# Reading a minibinder's interface with ThsB, edit by edit

The starting design was a 69-residue minibinder that laid its first strand and a helix against a bacterial Thoeris protein, the TIR-like domain-containing ThsB.

Target sequence: MATKVFISFRYSDGKNIKDELVDLFDESTEIINRSEDVDRNQMSEETIQKYLYEKLKDTSVTILLLTPEAVSYKKDWYGEYDDWLYDELRYSLEDRTNNRTNGVVAVYTDGARDKLFIEDNHYCSCCQQNQPCKILKDFDNLARKNMLNIKPNFKKELCNNLYSDEYDSYISLVSLEVFKKDYKKYIDNAKEKRDRLEEFEIKKRMD

Starting binder: MKKKQILMALIASKEDLEYWIDKFLEHAKYYIEKGWEVELDIKKIRDKVDGKEKYFLTLTAEKEEEDEN

The two are predicted to dock like this:
């Protein structure tokens, strides 16, 4: 049975990467929909919702491409968010009429990396050695609000017990290079997390 | 002798600092209630990429594992 995914991307610097993923995915992963470069300003809020509900219908996972231009949302003249990427993630996270909340994987490119986290080390007393870790930055994106959002009583106690984007975030963060090598693992993990929504503090809007 | 150790860490902007302080406190209270040794730290830093002041939040919690049982 094929997993149906939605790919959310910034057209200007993400289209070629989206095309690479479309070419990479085998028959076990079916892309039902794609982000489009359609002028959002010509659509009412209700029209945007209906459009996205139809695009997300039957999908179970959203893949968010975090290219340099996708890290921060676009805003209108009044400072309110005016961005397909924001709407696509909002509606992916909603409990929708025809489908439930999607799992989400955030896939970043090398060019976006320094906006998202710094690399550091922490000492693991269990292993008695320093282990590499990511220290997430705060960036203007709803995905960030859904990282490190595990509720404390659901935190798994592992030897290397750093709270991490992989285990303690509803939206996991993975490099494009790693995702291409093992995309089924990350998609399957995102599907599994949608069955455990209550373990996370899901944020469906920026504020 | 082994210790269990929890580390929660991230960098927050000033705009979201109150939100993340509240989240770190929620986690800190949970581990305090479970009897862990807890330390919560907030350190002002300057982000090398955008030059803005940010806040490095760190929660550590430690508990010694008993060798018996």
């Amino acid at each position: 049975m094929a997993t149906k995914v939605f790919i959310s991307f910034r057209y200007s610097d993400g289209k070629n990467i989206k095309d690479e993923l479309v070419d990479l995915f085998d028959e076990s992963t079916e892309i039902i929909n794609r982000s489009e470069d359609v002028d959002r300003n010509q659509m009412s809020e209700e029209t945007i919702q209906k459009y996205l509900y139809e695009k997300l219908k039957d999908t179970s996972v959203t893949i968010l491409l975090l290219t340099p231009e996708a890290v921060s949302y676009k805003k209108d003249w009044y400072g309110e968010y005016d961005d397909w990427l924001y709407d696509e993630l909002r509606y992916s996270l909603e409990d929708r009429t025809n489908n439930r909340t999607n799992g989400v994987v955030a896939v970043y490119t090398d060019g976006a990396r320094d906006k998202l986290f710094i690399e550091d080390n922490h000492y693991c007393s269990c292993c008695q050695q320093n282990q590499p870790c990511k220290i997430l930055k705060d960036f203007d994106n709803l995905a960030r609000k859904n990282m490190l959002n595990i509720k404390p009583n659901f935190k798994k106690e592992l030897c290397n017990n750093l709270y991490s984007d992989e285990y303690d975030s509803y939206i996991s963060l993975v490099s494009l290079e790693v995702f291409k090598k093992d995309y089924k693992k990350y998609i399957d993990n995102a599907k599994e997390k949608r069955d455990r929504l209550e373990e996370f503090e899901i944020k469906k809007r920026m504020d | 002798m082994k210790k269990k150790q929890i580390l929660m860490a991230l960098i927050a902007s000033k705009e979201d600092l109150e939100y993340w302080i509240d989240k770190f406190l929620e986690h800190a209270k949970y581990y305090i209630e479970k009897g862990w040794e807890v330390e919560l730290d907030i350190k002002k830093i300057r982000d090398k990429v955008d030059g803005k002041e940010k806040y490095f939040l760190t929660l550590t919690a430690e508990k010694e594992e008993e060798d018996e049982n």

Nothing was measured in a lab: all structures and outcomes here were computed predictions.

Along binder strand 1, Leu7 paired its backbone with the target's Asn161 and Tyr163, and Ile11 did the same with Leu136 and Asp138. The following binder loop sat by the target's Asp138 and Lys145, while the helix ran past its Arg144, Glu201 and Pro152. Each step edited the best design so far, the incumbent, and was compared with it.

## Strand 1, the helix and the Val49 loop

Step 1, L10V, ranked worse than the start. The binder's Leu10 had packed against the target's Leu148, whereas valine only grazed Ile135, Leu136 and Arg144. Binder Leu7 also lost its side-chain packing. Valine is a carbon shorter and branches close to the backbone, so it probably lacked the reach for Leu148.

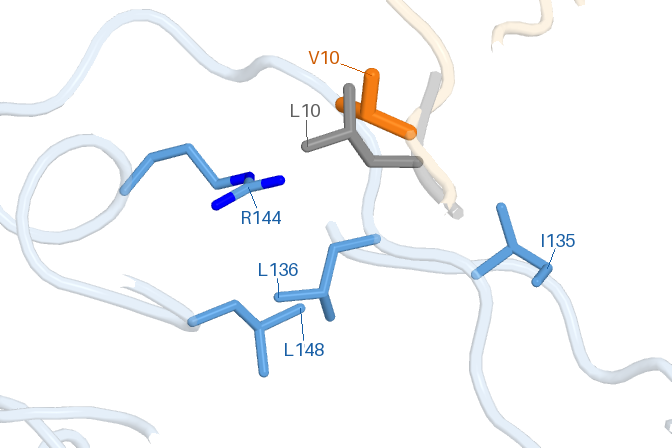
L10V with target Ile135, Leu136, Arg144 and Leu148, showing the old side chain in gray, the new one in orange and target residues in blue. These views use one predicted model apiece and draw its polar contacts as dashes; the description keeps to bonds found in a majority of the models.

With M8F in step 2, the modelled interface improved. Methionine had rested on the target's Tyr163, and phenylalanine kept that contact while adding Leu148. In the binder helix, Tyr19 also began packing on target Lys145 and Lys203. A broad, rigid ring plausibly covered this nonpolar patch better than a flexible chain. M8F was carried forward.

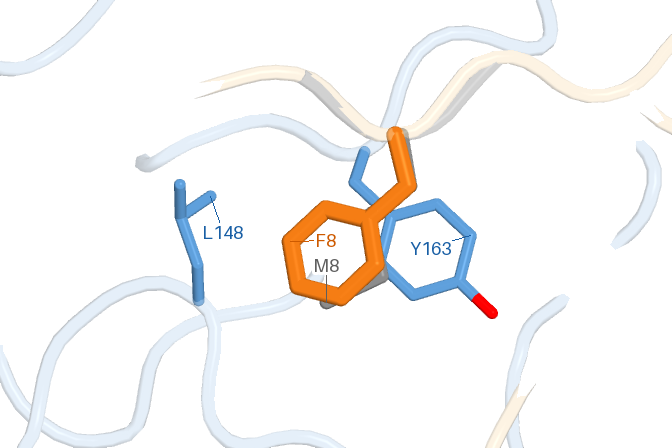
M8F with target Leu148 and Tyr163.

Step 3 tried K23W, a predicted loss. Lys23 in the binder helix had formed a salt bridge with the target's Glu201. Tryptophan packed on Leu148 instead, and the backbone bonds from binder Leu7 to target Asn161 and Tyr163 disappeared. The extra nonpolar contact apparently did not make up for the lost charge pair and strand pairing.

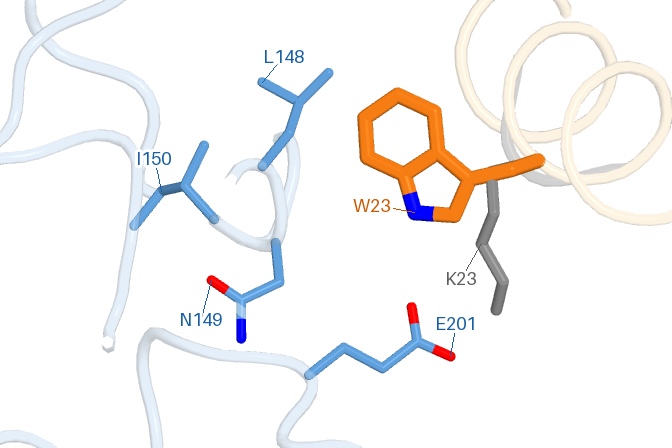
K23W with target Leu148, Asn149, Ile150 and Glu201.

V49T, in step 4, was expected to be a weaker binder. In its binder loop, Val49 had packed against the target's Asp114, while the similarly shaped threonine hydrogen-bonded to Lys137. Strand 1 also lost its backbone bonds to target Asn161. An exposed hydrogen bond competes with water, so it may have been worth less than the packing it replaced.

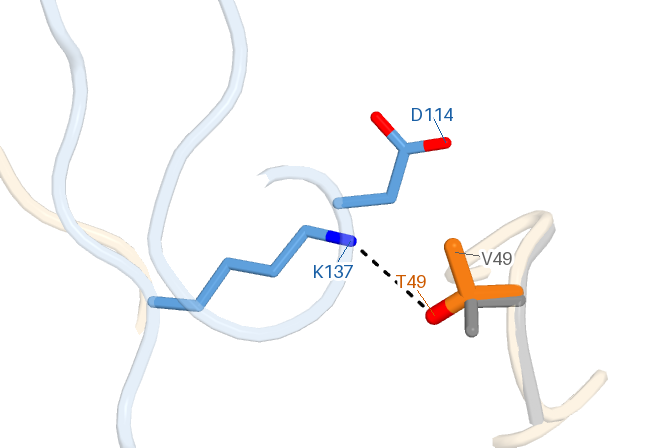
V49T with target Asp114 and Lys137.

## The early part of strand 1

The modelled interface deteriorated sharply with I6Q in step 5. Binder Ile6 had packed on the target's Asn161 and Tyr163, but glutamine merely brushed Asn161 and the stretch from Lys155 to Leu158. Binder Leu7 and Tyr31 both lost hydrogen bonds to Tyr163. Isoleucine is nonpolar and favors strands, and both properties may have helped seat this segment.

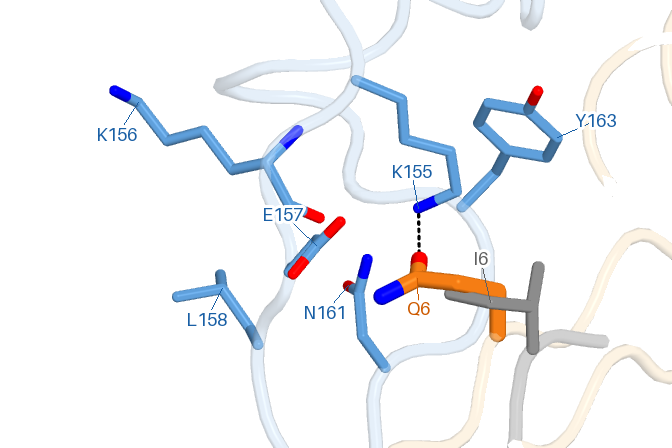
I6Q with target Lys155, Lys156, Glu157, Leu158, Asn161 and Tyr163.

Step 6 changed the neighboring residue, Q5L, and ranked worse. Binder Gln5 had made a backbone hydrogen bond to the target's Asn161. Leucine made only glancing contact with Cys124 and Leu158, and binder Leu7 lost its strand pairing. Since leucine has the same backbone groups, the effect was probably indirect, through how the strand lay.

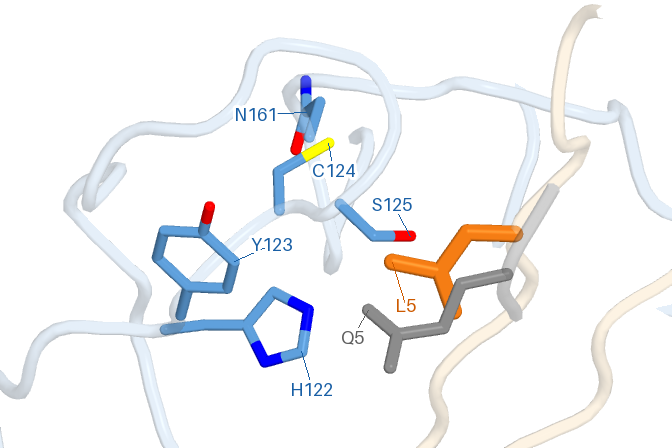
Q5L with target His122, Tyr123, Cys124, Ser125 and Asn161.

A9F brought a predicted loss in step 7. The binder's small Ala9 had scarcely reached the target's Ile135 and Leu148, whereas phenylalanine packed on His122, Ile135 and Leu162. Binder Gln5 gained contacts with target Cys124 and Ser125, while the backbone bonds to Asn161 were lost. The ring may have been too bulky here, though its own contacts looked favorable.

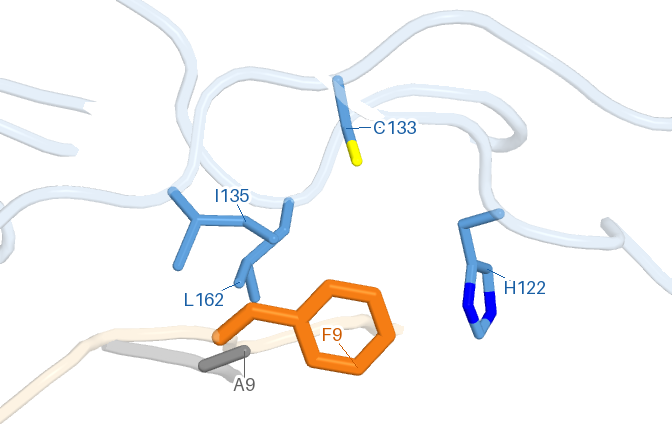
A9F with target His122, Cys133, Ile135 and Leu162.

## The strands and loop facing Asp138, His122 and Ile135

Step 8, D16L, ranked far worse. Asp16 in the binder loop sat near the like-charged target Asp138 but also formed a salt bridge with Lys145. Leucine packed on Asp138, removing the repulsion and the bridge together, and strand 1 lost its backbone bonds to target Asn161. This charged spot seemed to suit a carboxylate much better than a hydrocarbon.

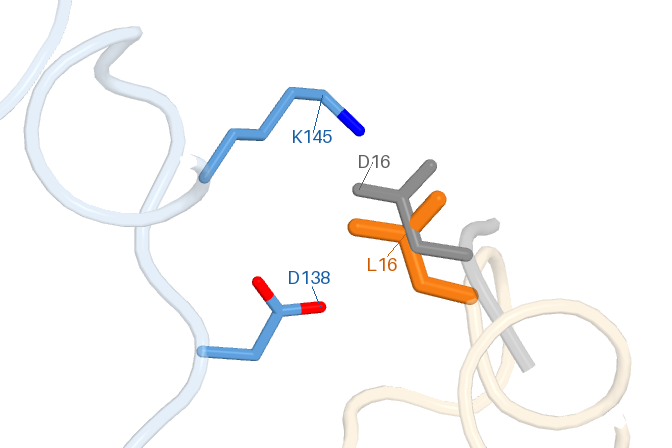
D16L with target Asp138 and Lys145.

The isomer swap L7I followed in step 9, and the modelled interface deteriorated. Like leucine, isoleucine packed on the target's His122 and Leu162 and paired with the Tyr163 backbone, but it no longer paired with Asn161. Binder His27 also lost a hydrogen bond to Tyr163. Moving the branch toward the backbone may have slightly disturbed the fit.

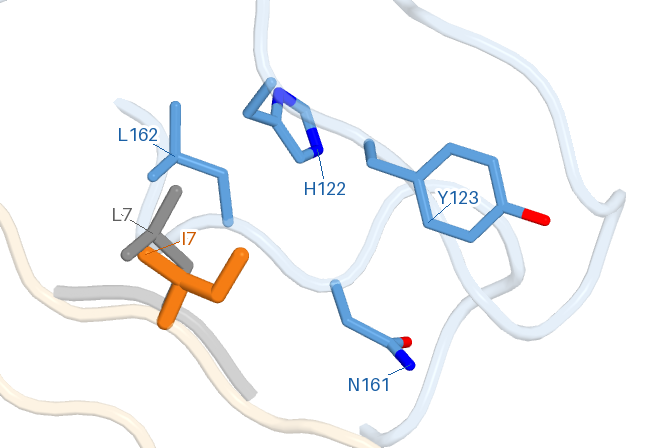
L7I with target His122, Tyr123, Asn161 and Leu162.

After I11Y in step 10, the design was expected to be a much weaker binder. Tyrosine retained the isoleucine's packing on target Ile118, Ile135 and Lys137 and its backbone bonds with Leu136 and Asp138. Farther along, the strand lost its bonds to target Asn161. The larger ring might have strained the fit, but the local contacts did not explain so large a drop.

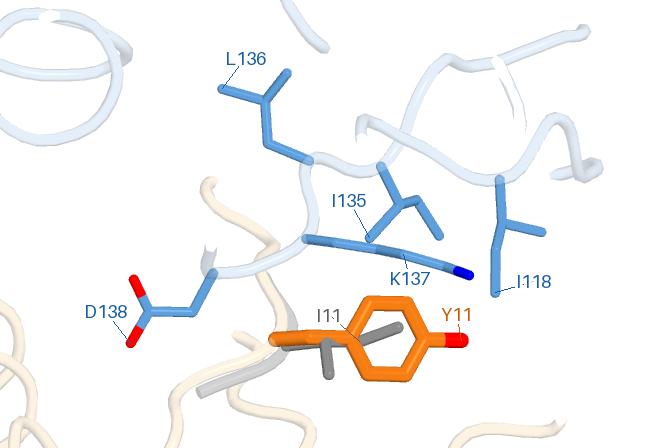
I11Y with target Ile118, Ile135, Leu136, Lys137 and Asp138.

Step 11 made A12R, a large predicted loss. Binder Ala12 had only just touched the target's Asp138. With arginine, the complex could not be placed reliably, so no new contacts could be read. A positive charge near an aspartate looks attractive on paper, but there may have been no room for such a long side chain.

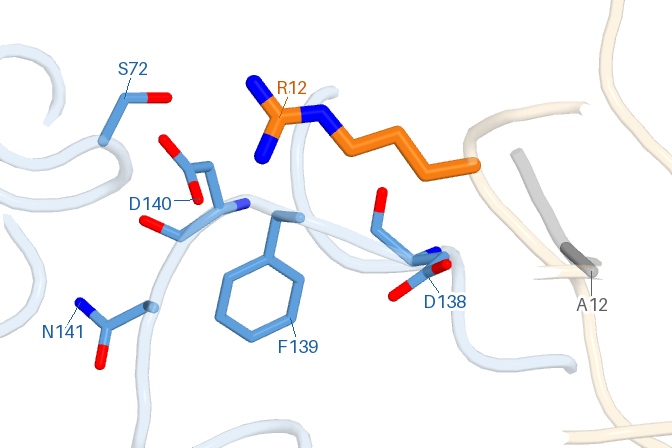
A12R laid onto the earlier design's pose, with target Ser72, Asp138, Phe139, Asp140 and Asn141.

F56E ranked worse in step 12. From binder strand 3, Phe56 had packed on the target's Ile135. Glutamate gave up that contact and put a negative charge near Asp120, and strand 1 again lost its bonds to target Asn161. Trading nonpolar cover for charge repulsion was the likely cost.

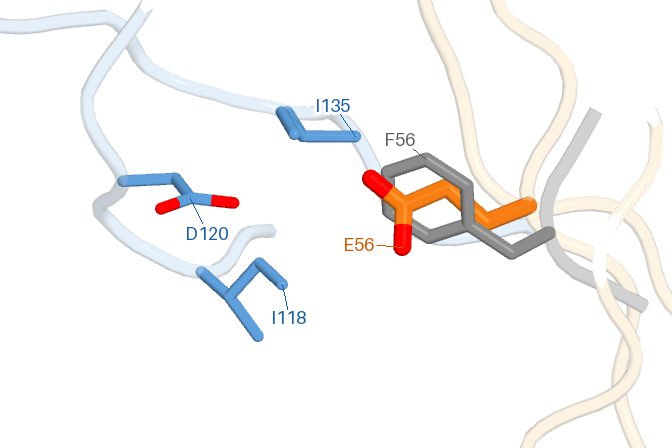
F56E with target Ile118, Asp120 and Ile135.

## The middle of strand 1

Step 13 returned to binder position 8 with F8L, and the modelled interface deteriorated. Phenylalanine had packed on the target's Leu148 and Tyr163, while leucine packed on Leu148 and Lys155. The strand's bonds to target Asn161 also went. With both methionine and leucine ranking below phenylalanine, ring size or flatness seemed to matter beyond simple hydrophobicity.

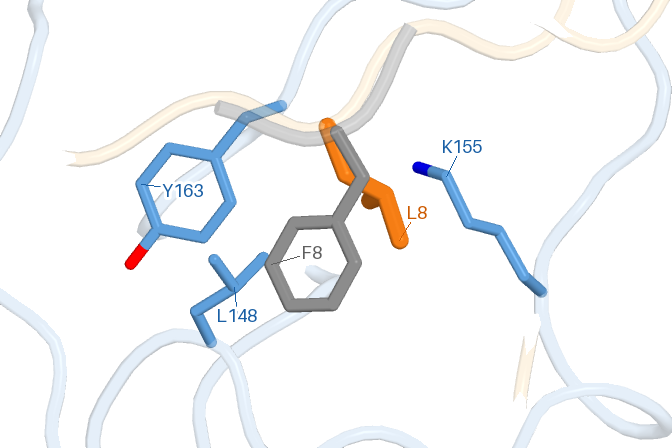
F8L with target Leu148, Lys155 and Tyr163.

Step 14 revisited binder position 9 with A9I, a predicted gain. Isoleucine packed on the target's Ile135, which alanine had hardly touched. Binder Lys3 and Gln5 gained packing on target Ser125 and Cys124, and Lys4 exchanged its salt bridge with Glu157 for packing. A medium, strand-favoring side chain plausibly filled space that alanine left open without the bulk of phenylalanine.

Binder Gln5 lost its backbone bond to target Asn161 here too, and Ile6 left Tyr163. Those changes had accompanied several losing edits, so they could not alone explain a worse rank. A9I joined M8F in the incumbent.

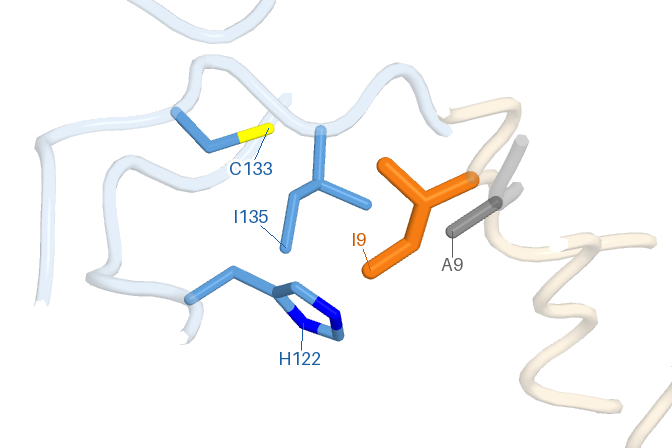
A9I with target His122, Cys133 and Ile135.

## The chain ends and the helix

The charge reversal E62K ranked far worse in step 15. Glu62 on binder strand 3 had hydrogen-bonded to the target's Ser125, but lysine found no lasting partner. The binder shifted, and its Lys3, Lys4 and Gln5 lost their packing on the target. The glutamate may have helped hold this end of the sheet in place.

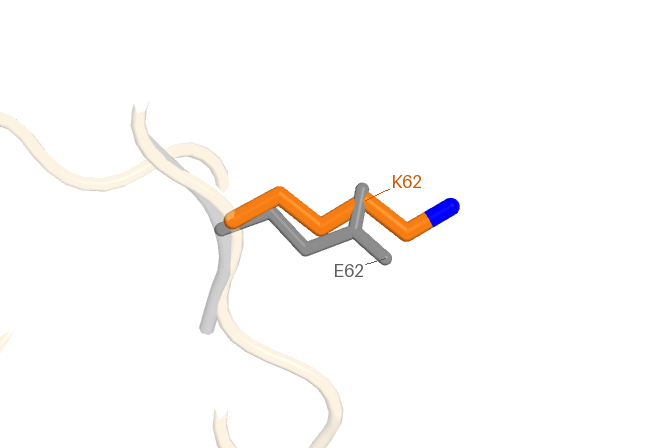
E62K with the old binder laid onto the new pose, where no target residue is close enough to be drawn.

A large predicted loss came with K2Y in step 16. Neither lysine nor tyrosine at this binder loop position touched the target consistently. Even so, the binder moved, losing Gln5's bond to the target's Ser125 backbone and the packing of Tyr19 on Lys145 and Lys23 on Glu201. The contacts at position 2 offered no explanation.

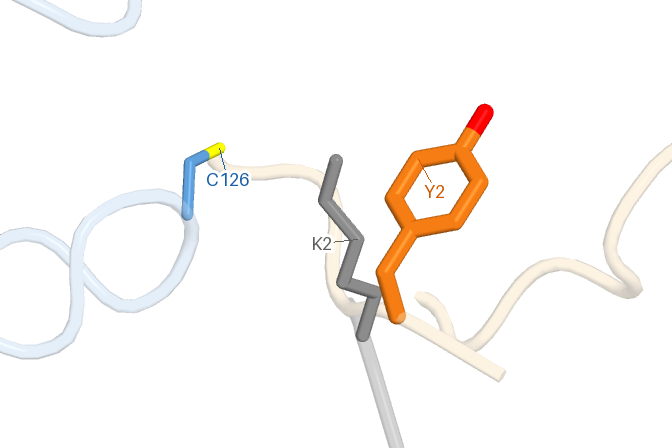
K2Y with target Cys126.

Step 17, Y31D, was expected to be a weaker binder. Tyr31 in the binder helix had packed on the target's Pro152 and hydrogen-bonded to its backbone. Aspartate formed a salt bridge with Lys155 instead, while binder Lys3 and Gln5 lost contacts with Ser125. Aromatic rings pack well against proline, and a surface charge pair was probably a poor substitute.

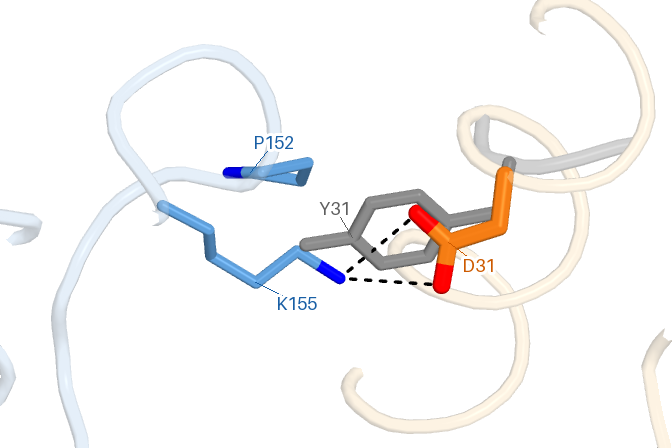
Y31D with target Pro152 and Lys155.

W20Y, in step 18, left the ranking about unchanged. The helix's Trp20 had packed on the target's Arg144 and hydrogen-bonded to Asp138, whereas tyrosine packed on both. Binder Lys23 lost its packing on target Glu201. Either ring seemed adequate beside the arginine, and the incumbent kept tryptophan.

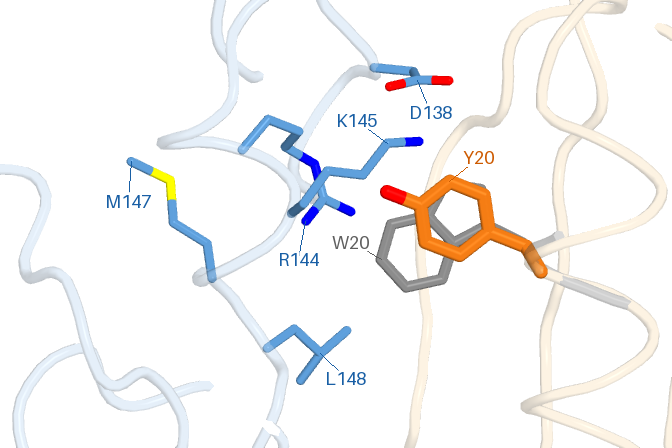
W20Y with target Asp138, Arg144, Lys145, Met147 and Leu148.

## The whole interface

The best design overall was M8F/A9I. It ranked far better than the start, with a confidently predicted interface.

Final binder: MKKKQILFILIASKEDLEYWIDKFLEHAKYYIEKGWEVELDIKKIRDKVDGKEKYFLTLTAEKEEEDEN

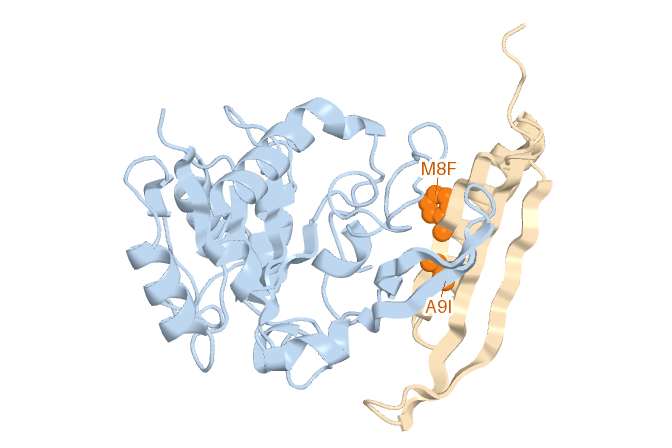
The whole final complex, with the target in pale blue, the binder in pale orange and the side chains that differ from the start as orange spheres.

The predictions favored a well-fitted nonpolar strand as the core of the interface. In the final model, binder Ile6 lay against target Lys155, Leu7 against His122 and Leu162, and Phe8 against Leu148, Ile150 and Lys155. Binder Ile9 met Ile135, Leu10 reached Leu148, and Ile11 packed on Ile118, Ile135 and Lys137 while pairing its backbone with Leu136 and Asp138. The preferred side chains were an aromatic ring at 8, isoleucine at 6, 9 and 11, and leucine at 7 and 10.

Around that core, the predictions favored binder Asp16 opposite target Lys145, Lys23 opposite Glu201, and the polar Gln5 and Glu62 near Ser125. They also favored Val49 against Asp114 and aromatic rings at binder 56 over Ile135, 31 over Pro152 and 20 beside Arg144, where tryptophan and tyrosine ranked alike.

They disfavored bulky rings at binder 9 and 11, arginine in place of the small Ala12, and tyrosine in place of Lys2. More broadly, the changes to avoid were giving up the salt bridges at 16 or 23 for nonpolar contact, and replacing well-packed side chains with polar or charged ones.